Notes on a designed minibinder for a DUF2267 domain protein

The target is a DUF2267 domain-containing protein from the bacterium Tunicatimonas pelagia, and the chain used here may be one domain of it. DUF stands for "domain of unknown function". The binder is a minibinder of 71 residues.

Target sequence: MPKLSQYHRLHLTYLDEILVPIARELGYSENTEQALALIESLFSTICRILPFSQAIQLFTALPLPFQALTLGRWEVDRWLPNPITSLSDLLDEVVASHPQLYPKGETGKVLAQHTLLAIMKVVSVHTSPPELEQIISVLPSDARERIYASIALYHHNQINTPTSKVSTL

Starting binder sequence: HLSEEEEQKAIDEFRYEIVKRALVPIDKYFEITGDADEVIEILKDMLEVTKAEKSQEAIRELLAYVKRKKQ

Predicted structure:
Amino acid sequence: MPKLSQYHRLHLTYLDEILVPIARELGYSENTEQALALIESLFSTICRILPFSQAIQLFTALPLPFQALTLGRWEVDRWLPNPITSLSDLLDEVVASHPQLYPKGETGKVLAQHTLLAIMKVVSVHTSPPELEQIISVLPSDARERIYASIALYHHNQINTPTSKVSTL
Amino acid sequence: HLSEEEEQKAIDEFRYEIVKRALVPIDKYFEITGDADEVIEILKDMLEVTKAEKSQEAIRELLAYVKRKKQ
């Protein structure tokens, strides 16, 4: 077990580099416990509803800290009668599967969508364009435009801050 | 503060632990479905994106097992 304590310390360091930015996108300043629960609810739902080969495809493209979050979430012998094919149905399933975590009604669905977009913004900083495309490709096709638009806006806001490349010249 | 060499070694060992953990549900999926062709494709895809020698060895071990069971 000595390897595990060393790996846990490194894993927590990477989660701070991922988890803190996501928490800030969600409005949870430095309190990351709620953000982590929301992130896990998204991955748990996605990993449960995807065909197993697509769940592995997602896993292999994810940055290492997110790979660690997906382990143990796979329900290998569980299949939905009908695959989820829309972003709206995915978000409904997230909320329905985690009633203690999400407010009832539209507010919960908005929170689930906000969480997905926050994850994708931060993931995009840590992936190559092909890896990002592979991740987005396992999500409902109607989410694609919204995700890429959110990512583009996120990067645009980073460029226009005083800490951009222009400010260091 | 870890040196760059020490940090890379720790990252590689963490990747190895992650790969070992991921092979467990893949092995279980094979036991449940018996679908050797799908599992072979999954493992080949994982191997293609895996750089660390220890991780590749673990994937190849399960791949060899599944190929043997297919015959």

The site is a largely greasy surface built from target helices and the loops beside them. The helices supply Q6, Y7, L10, H11, Y14, F52, S53, I56, F59, T60, L64, P65, Q67 and A68. The loops add L71, W74, V76, D77, W79 and L169. Polar groups such as H11, Q67 and D77 are scattered among the hydrophobic ones.

The starting binder meets this surface mainly with helix 1. Its F14 lies against the target's Y7, H11 and L64, and its I18 against F59, L64, A68 and L71. Further along, P25, I26 and Y29 share F52. Helix 2 contributes I42, M46 and V49, which face the target's F52, S53, I56 and T60.

Nothing here was measured in a laboratory: the structures are computed, and each effect is called from a structure prediction model's own rating of the interface. Each candidate is compared with the parent, the best design so far, and replaces it only if predicted to be better.

1. The first candidate carries F14Y, in helix 1. The substitution is predicted to be strongly beneficial, and the candidate becomes the parent. F14 lies against the target's Y7, H11 and L64. Y14 keeps all three, adds L10 and the target's own Y14, and forms a hydrogen bond to H11. The likely reason is that tyrosine keeps the aromatic ring while its hydroxyl gives the polar H11 a partner.

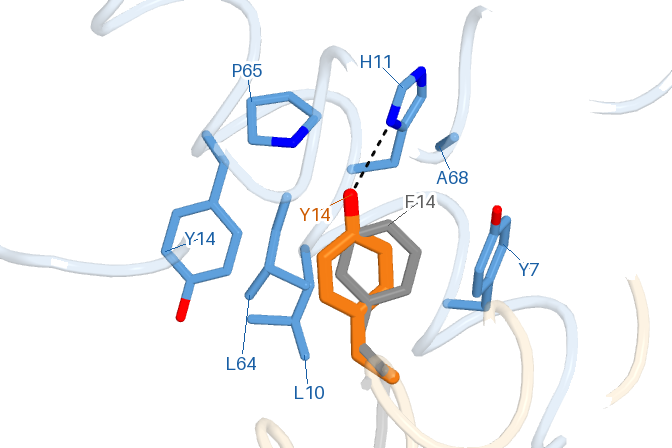
Close-up of F14Y, with the old side chain in gray, the new one in orange and the target's Y7, L10, H11, Y14, L64, P65 and A68 in blue. Throughout, dashed lines are the polar contacts of just the one model drawn; a bond that most other predictions lack is treated as absent in the text.

2. Next comes I11V, one helical turn before Y14. Predicted affinity is essentially unchanged, so the parent stays. I11 only grazes the target's L10 and Y14, while V11 settles against L10 alone. Elsewhere, I18 gains L71 and R21 loses Y7. Valine is a slightly smaller hydrophobic side chain, and at a contact this light the trimming probably matters little.

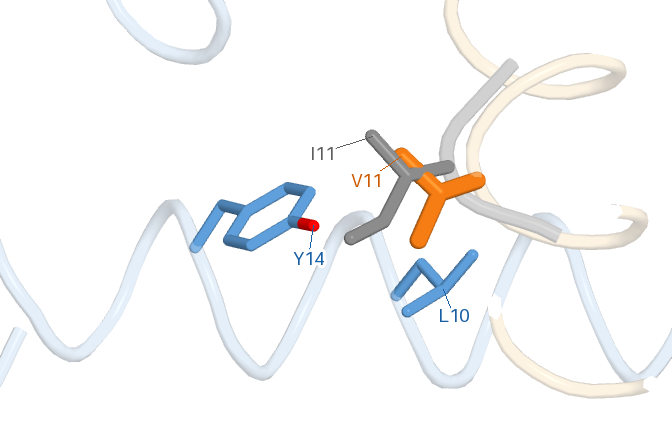
Close-up of I11V, with the target's L10 and Y14 drawn.

3. L2T changes a residue in the loop ahead of helix 1. It is predicted to be neutral, and the parent is kept. L2 has only a fleeting contact with the target's R9, and T2 has no lasting contact at all. The one other difference is that I18 gains L71. With so little interface at position 2, swapping a greasy side chain for a small polar one has, presumably, little to disturb.

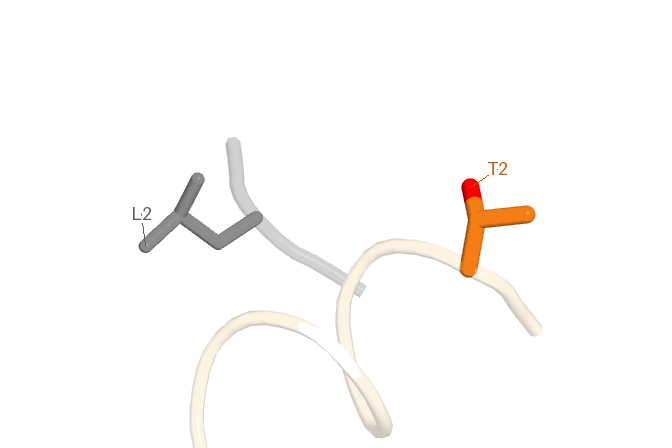
Close-up of L2T, the old binder laid onto the new pose, with no target residue close enough to be drawn.

4. In this candidate the substitution is I18L, in the middle of helix 1. It is predicted to be deleterious, and the parent is retained. I18 sits against the target's F59, L64 and A68. L18 holds L64 and A68 and picks up L71, but gives up F59. Nearby, R21 loses Y7 and P25 loses F52, while V49 gains T60. Leucine is as greasy as isoleucine and the same size, so the difference probably lies in how its branching fits the surface.

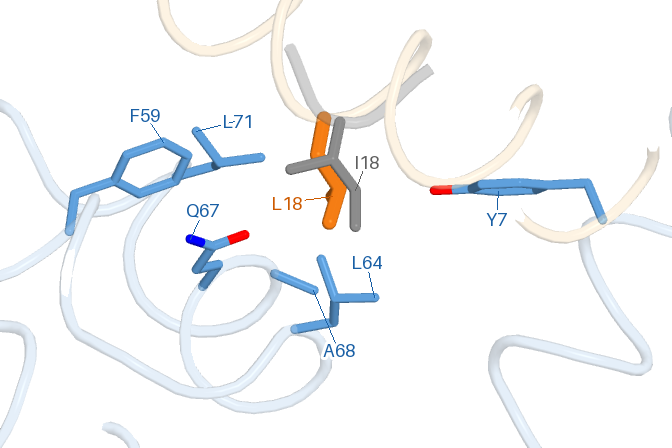
Close-up of I18L, with the target's Y7, F59, L64, Q67, A68 and L71 drawn.

5. Two substitutions arrive together, Y14S and I32L, both in helix 1. Predicted affinity decreases sharply, and the parent stands. Y14 covers the target's Y7, L10, H11, Y14 and L64 and hydrogen-bonds to H11; S14 merely grazes L10, H11 and L64. At the other position, I32 touches V76 and D77, and L32 keeps only V76. The loss of the large aromatic side chain is a plausible main cause, but the pair was not separated, so I32L may share the blame.

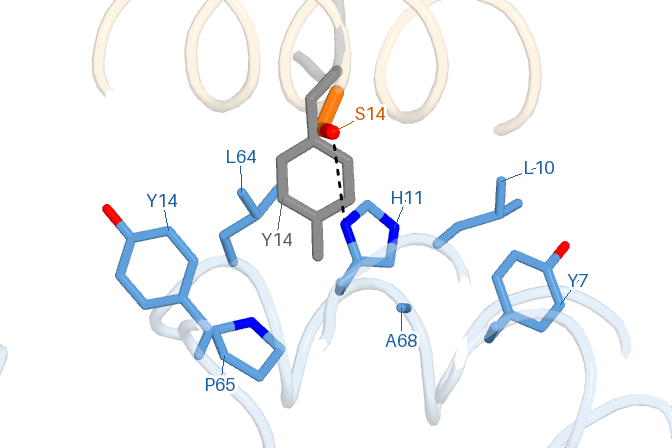
Close-up of Y14S, with the target's Y7, L10, H11, Y14, L64, P65 and A68 drawn.

6. E7H lies near the start of helix 1. The model sees no real change, and the parent remains. E7 makes slight contact with the target's R9, L10 and Y14, and H7 only with L10. Several neighbors shift: I18 gains Q67, A22 trades W74 for L71, Y29 gains W79, R21 loses Y7 and P25 loses F52. Since E7 is barely engaged to begin with, losing its negative charge probably costs little.

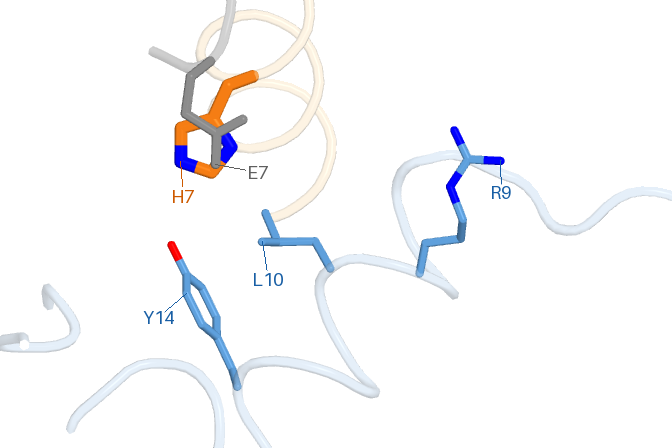
Close-up of E7H, with the target's R9, L10 and Y14 drawn.

7. A22V and I26T are made together, one turn apart in helix 1. The pair is predicted to be strongly deleterious, and the parent is unchanged. In the parent, A22 rests on the target's F59 and W74, and I26 on F52 and I56. With both changed, the model no longer settles on a reliable placement, so there are no new contacts to interpret. A bulkier residue at 22 and a more polar one at 26 could each do harm, and this candidate cannot say which does.

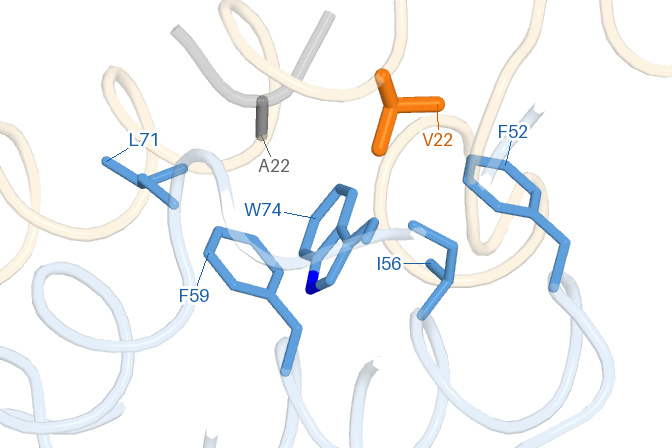
Close-up of A22V, the variant laid onto the earlier design's pose, with the target's F52, I56, F59, L71 and W74 drawn.

8. Y29A is a single substitution further along helix 1. A large drop in affinity is predicted, and the parent holds its place. Y29 lies against the target's F52 and V76. With A29, the binder has no dependable predicted position, so its contacts cannot be read. Alanine removes the whole aromatic ring, and the simplest inference is that this leaves too little hydrophobic surface facing F52 and its surroundings.

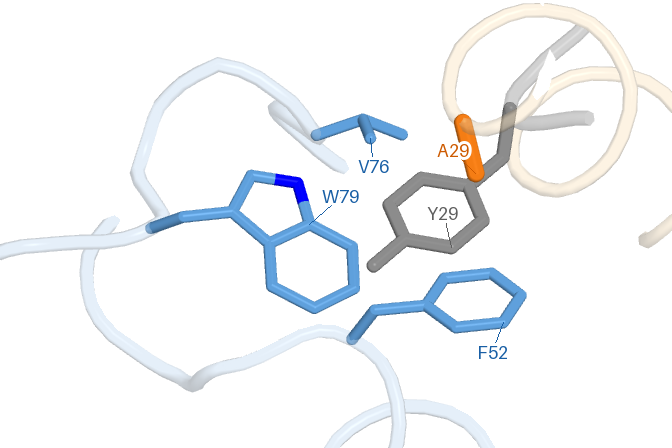
Close-up of Y29A, with the target's F52, V76 and W79 drawn.

9. The substitution M46L falls in helix 2. It is predicted to be beneficial, and this candidate becomes the new parent. M46 rests on the target's T60, whereas L46 only brushes it. Elsewhere, I18 gains Q67 and L71 but loses F59, Y29 gains W79, R21 loses Y7 and A22 loses W74. This mixed exchange does not explain the gain. Leucine is less flexible than methionine, which may help, but that remains a guess.

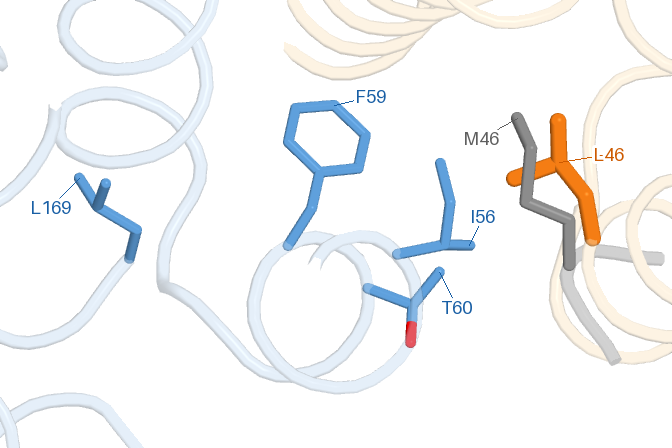
Close-up of M46L, with the target's I56, F59, T60 and L169 drawn.

10. R15E and V24P, both in helix 1, are introduced together. Predicted affinity increases, and the candidate is carried forward as the parent. E15 lies against the target's L64 just as R15 did, and position 24 has no lasting target contact before or after. The changes are elsewhere: I11 gains the target's Y14, and E13 gains Q6 and L10, while Y14 loses Y7, I18 loses Q67 and I42 loses F52. The contacts do not clearly account for the improvement, and the credit cannot be divided between the two substitutions.

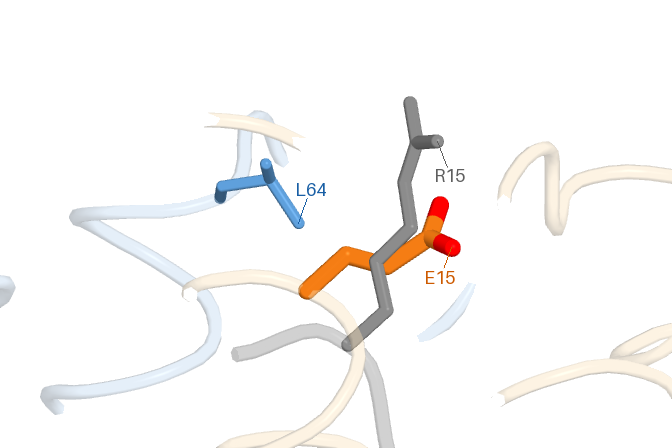
Close-up of R15E, with the target's L64 drawn.

11. I18R returns to the middle of helix 1. It is predicted to be strongly deleterious, and the parent is kept. I18 now touches the target's F59, L64, A68 and L71, all hydrophobic. With R18 the model finds no trustworthy arrangement, so no replacement contacts can be described. A long, positively charged side chain is probably a poor match for such a greasy surface.

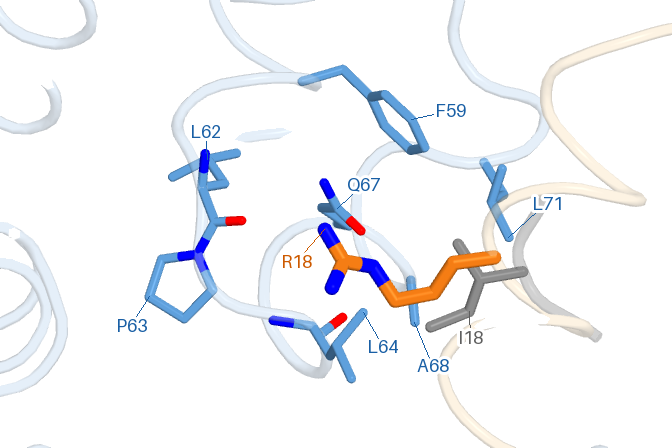
Close-up of I18R, the variant laid onto the earlier design's pose, with the target's F59, L62, P63, L64, Q67, A68 and L71 drawn.

12. E13W, near the start of helix 1, is predicted to be neutral, and the parent stays. E13 hydrogen-bonds to the target's Q6 and also touches L10. W13 gives up Q6, keeps L10 and reaches K3, while Y14 regains Y7. The likely balance is a lost polar interaction offset by the broad surface of the new aromatic ring.

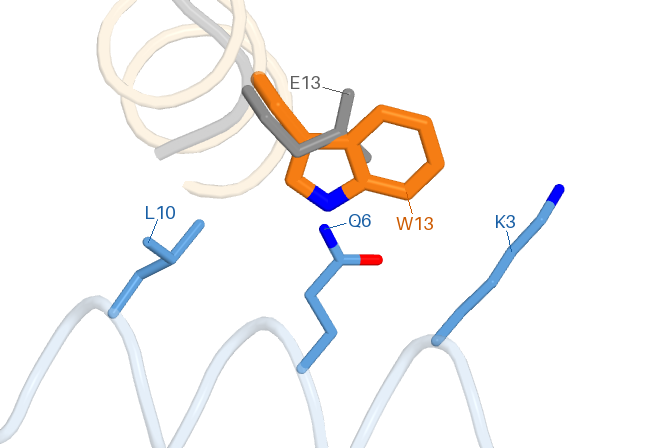
Close-up of E13W, with the target's K3, Q6 and L10 drawn.

13. With E7Q, predicted affinity again barely moves, and the parent is not replaced. E7 has only a faint contact with the target's Y14, and Q7 has the same. The one difference elsewhere is that Y14 of the binder gains Y7. Glutamine is close to glutamate in size but uncharged, which suggests that the charge at this position contributes little.

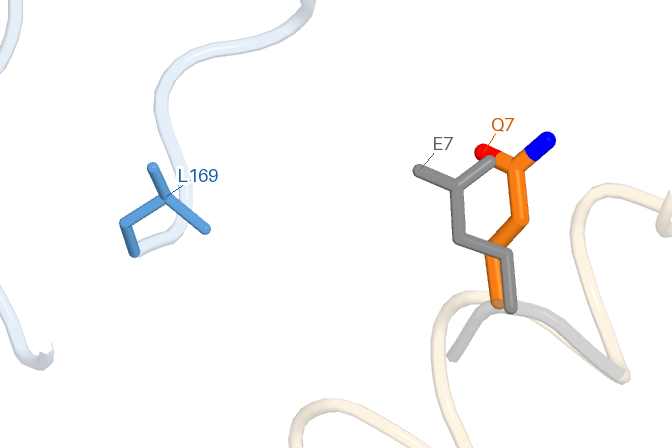
Close-up of E7Q, with the target's L169 drawn.

14. E13Y places a different aromatic residue at position 13. The result is predicted to be neutral, and the parent remains. The hydrogen bond from E13 to the target's Q6 disappears, but Y13 still lies against Q6 and L10 and adds Y7. Around it, A10 gains L10, while Y14 and I18 both gain Y7. These extra contacts bring no predicted gain; perhaps they only make up for the lost hydrogen bond.

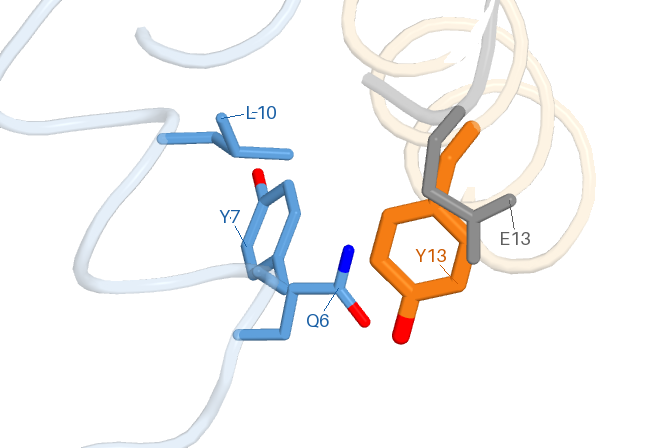
Close-up of E13Y, with the target's Q6, Y7 and L10 drawn.

15. I18L is tried again, now on the newer parent. This time the predicted loss of affinity is large, and the parent stays. L18 keeps the target's L64, A68 and L71 and gains Y7, but once more loses F59. I11 also loses the target's Y14, and E13 loses Q6 and L10, while Y14 gains Y7 and I42 gains S53. As before, the likely problem is the shape of leucine, since its greasiness and size match those of isoleucine.

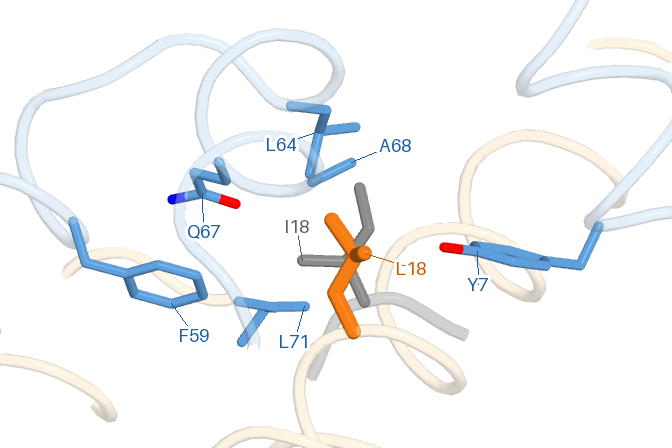
Close-up of I18L on the newer parent, with the target's Y7, F59, L64, Q67, A68 and L71 drawn.

16. I32R sits toward the far end of helix 1. It is predicted to be neutral, leaving the parent in place. I32 lies against the target's V76 and D77; R32 forms a salt bridge with D77 instead. Y29 gains V76 and I42 gains F52 and S53, whereas E13 loses Q6 and L10. The attraction between opposite charges probably compensates for the hydrophobic contact given up at V76.

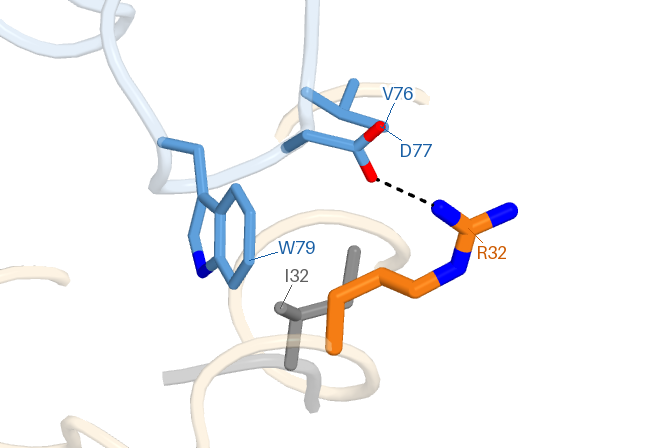
Close-up of I32R, with the target's V76, D77 and W79 drawn.

17. Y14F takes position 14 back to the starting residue. The substitution is predicted to be deleterious, and the parent is retained. F14 still covers the target's H11, Y14, L64 and P65 and gains A68, but it loses L10 and the hydrogen bond to H11. E13 also loses Q6 and L10, and R21 loses Y7. The ring is still there, so the missing hydroxyl is the likeliest reason.

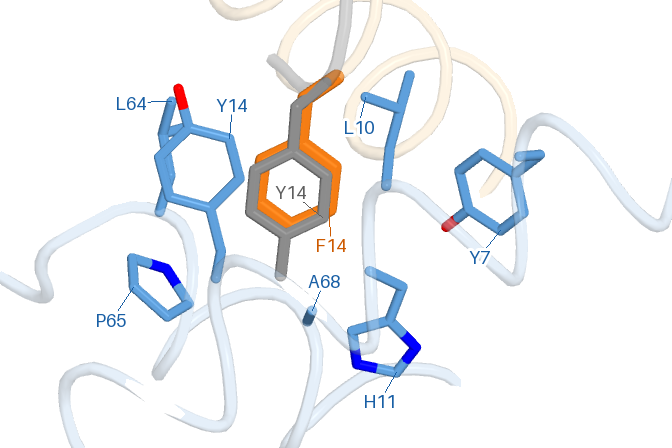
Close-up of Y14F, with the target's Y7, L10, H11, Y14, L64, P65 and A68 drawn.

18. I11T and Y14M are made together in helix 1. Affinity is predicted to fall steeply, and the parent stands. I11 rests on the target's Y14, while T11 only skims L10 and L64. M14 keeps L10 and L64 but loses H11, with its hydrogen bond, as well as Y14 and P65. E13 loses Q6, and both E17 and R21 lose Y7. Methionine has neither ring nor hydroxyl, which probably hurts, though the share due to I11T is unknown.

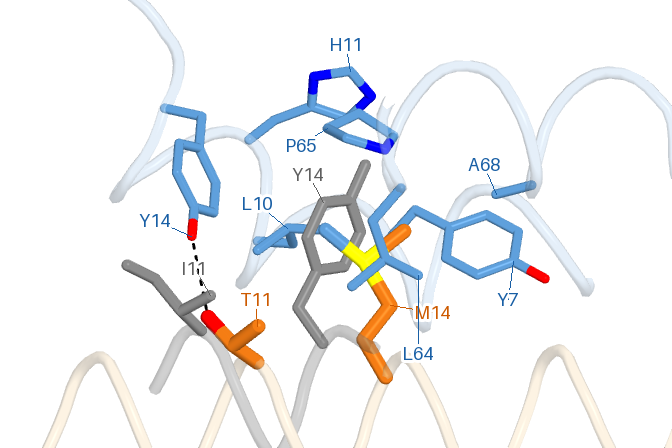
Close-up of Y14M and I11T, with the target's Y7, L10, H11, Y14, L64, P65 and A68 drawn.

19. I18T puts a smaller, more polar side chain at position 18. It is predicted to be strongly deleterious, and the parent is unchanged. T18 retains the target's F59 and L64 and touches Q67, but loses A68 and L71. E13 loses Q6 and L10, and Y14 exchanges P65 for Y7. Threonine probably offers too little hydrophobic surface here.

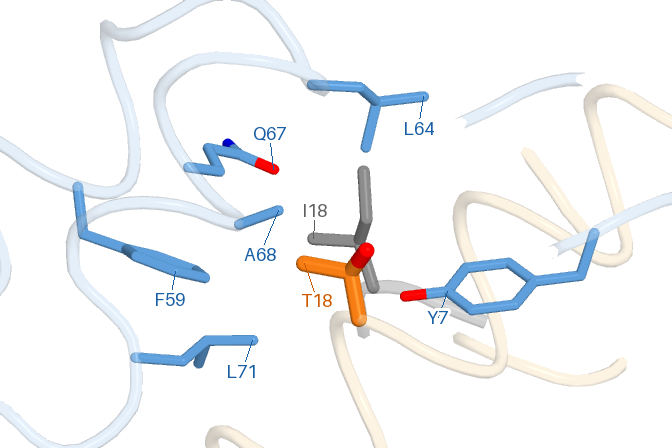
Close-up of I18T, with the target's Y7, F59, L64, Q67, A68 and L71 drawn.

The overall best is therefore the parent established by candidate 10. It carries F14Y, R15E, V24P and M46L, and its predicted affinity is far higher than that of the starting design.

Final binder sequence: HLSEEEEQKAIDEYEYEIVKRALPPIDKYFEITGDADEVIEILKDLLEVTKAEKSQEAIRELLAYVKRKKQ

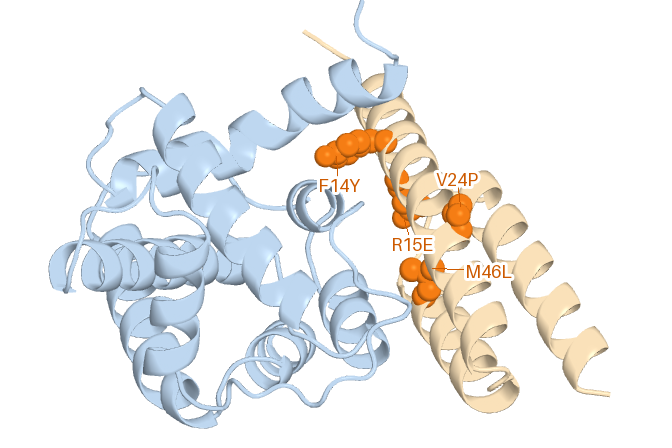
The whole final complex, with the target in pale blue, the binder in pale orange and the side chains that differ from the start as orange spheres.

What this target wants, as far as the predictions go, is a hydrophobic face on helix 1 with one well-placed polar group. Position 14 favors tyrosine: its ring covers the surface around L10, Y14 and L64, and its hydroxyl suits H11. Phenylalanine is predicted to be weaker there, and serine and methionine appear in much weaker candidates, though each came with a second substitution.

Position 18 favors isoleucine, facing F59, L64, A68 and L71. Leucine, threonine and arginine are all predicted to be worse, so both shape and greasiness seem to count. Position 29 favors a large aromatic residue against F52; only alanine was tried in its place, with a large predicted loss. Positions 22 and 26 are best left as alanine and isoleucine, with the caution that they were changed only together.

The edges are more forgiving. Positions 2 and 7 accept polar replacements, 11 accepts valine, and 13 accepts tryptophan or tyrosine, all without predicted gain. Position 32 tolerates either a hydrophobic contact or an arginine paired with D77. In helix 2, leucine is favored over methionine at position 46, for reasons the contacts leave unclear. R15E and V24P help as a pair, and their separate effects are unknown. Above all, the predictions advise against placing charge at position 18 or stripping the aromatic rings from positions 14 and 29.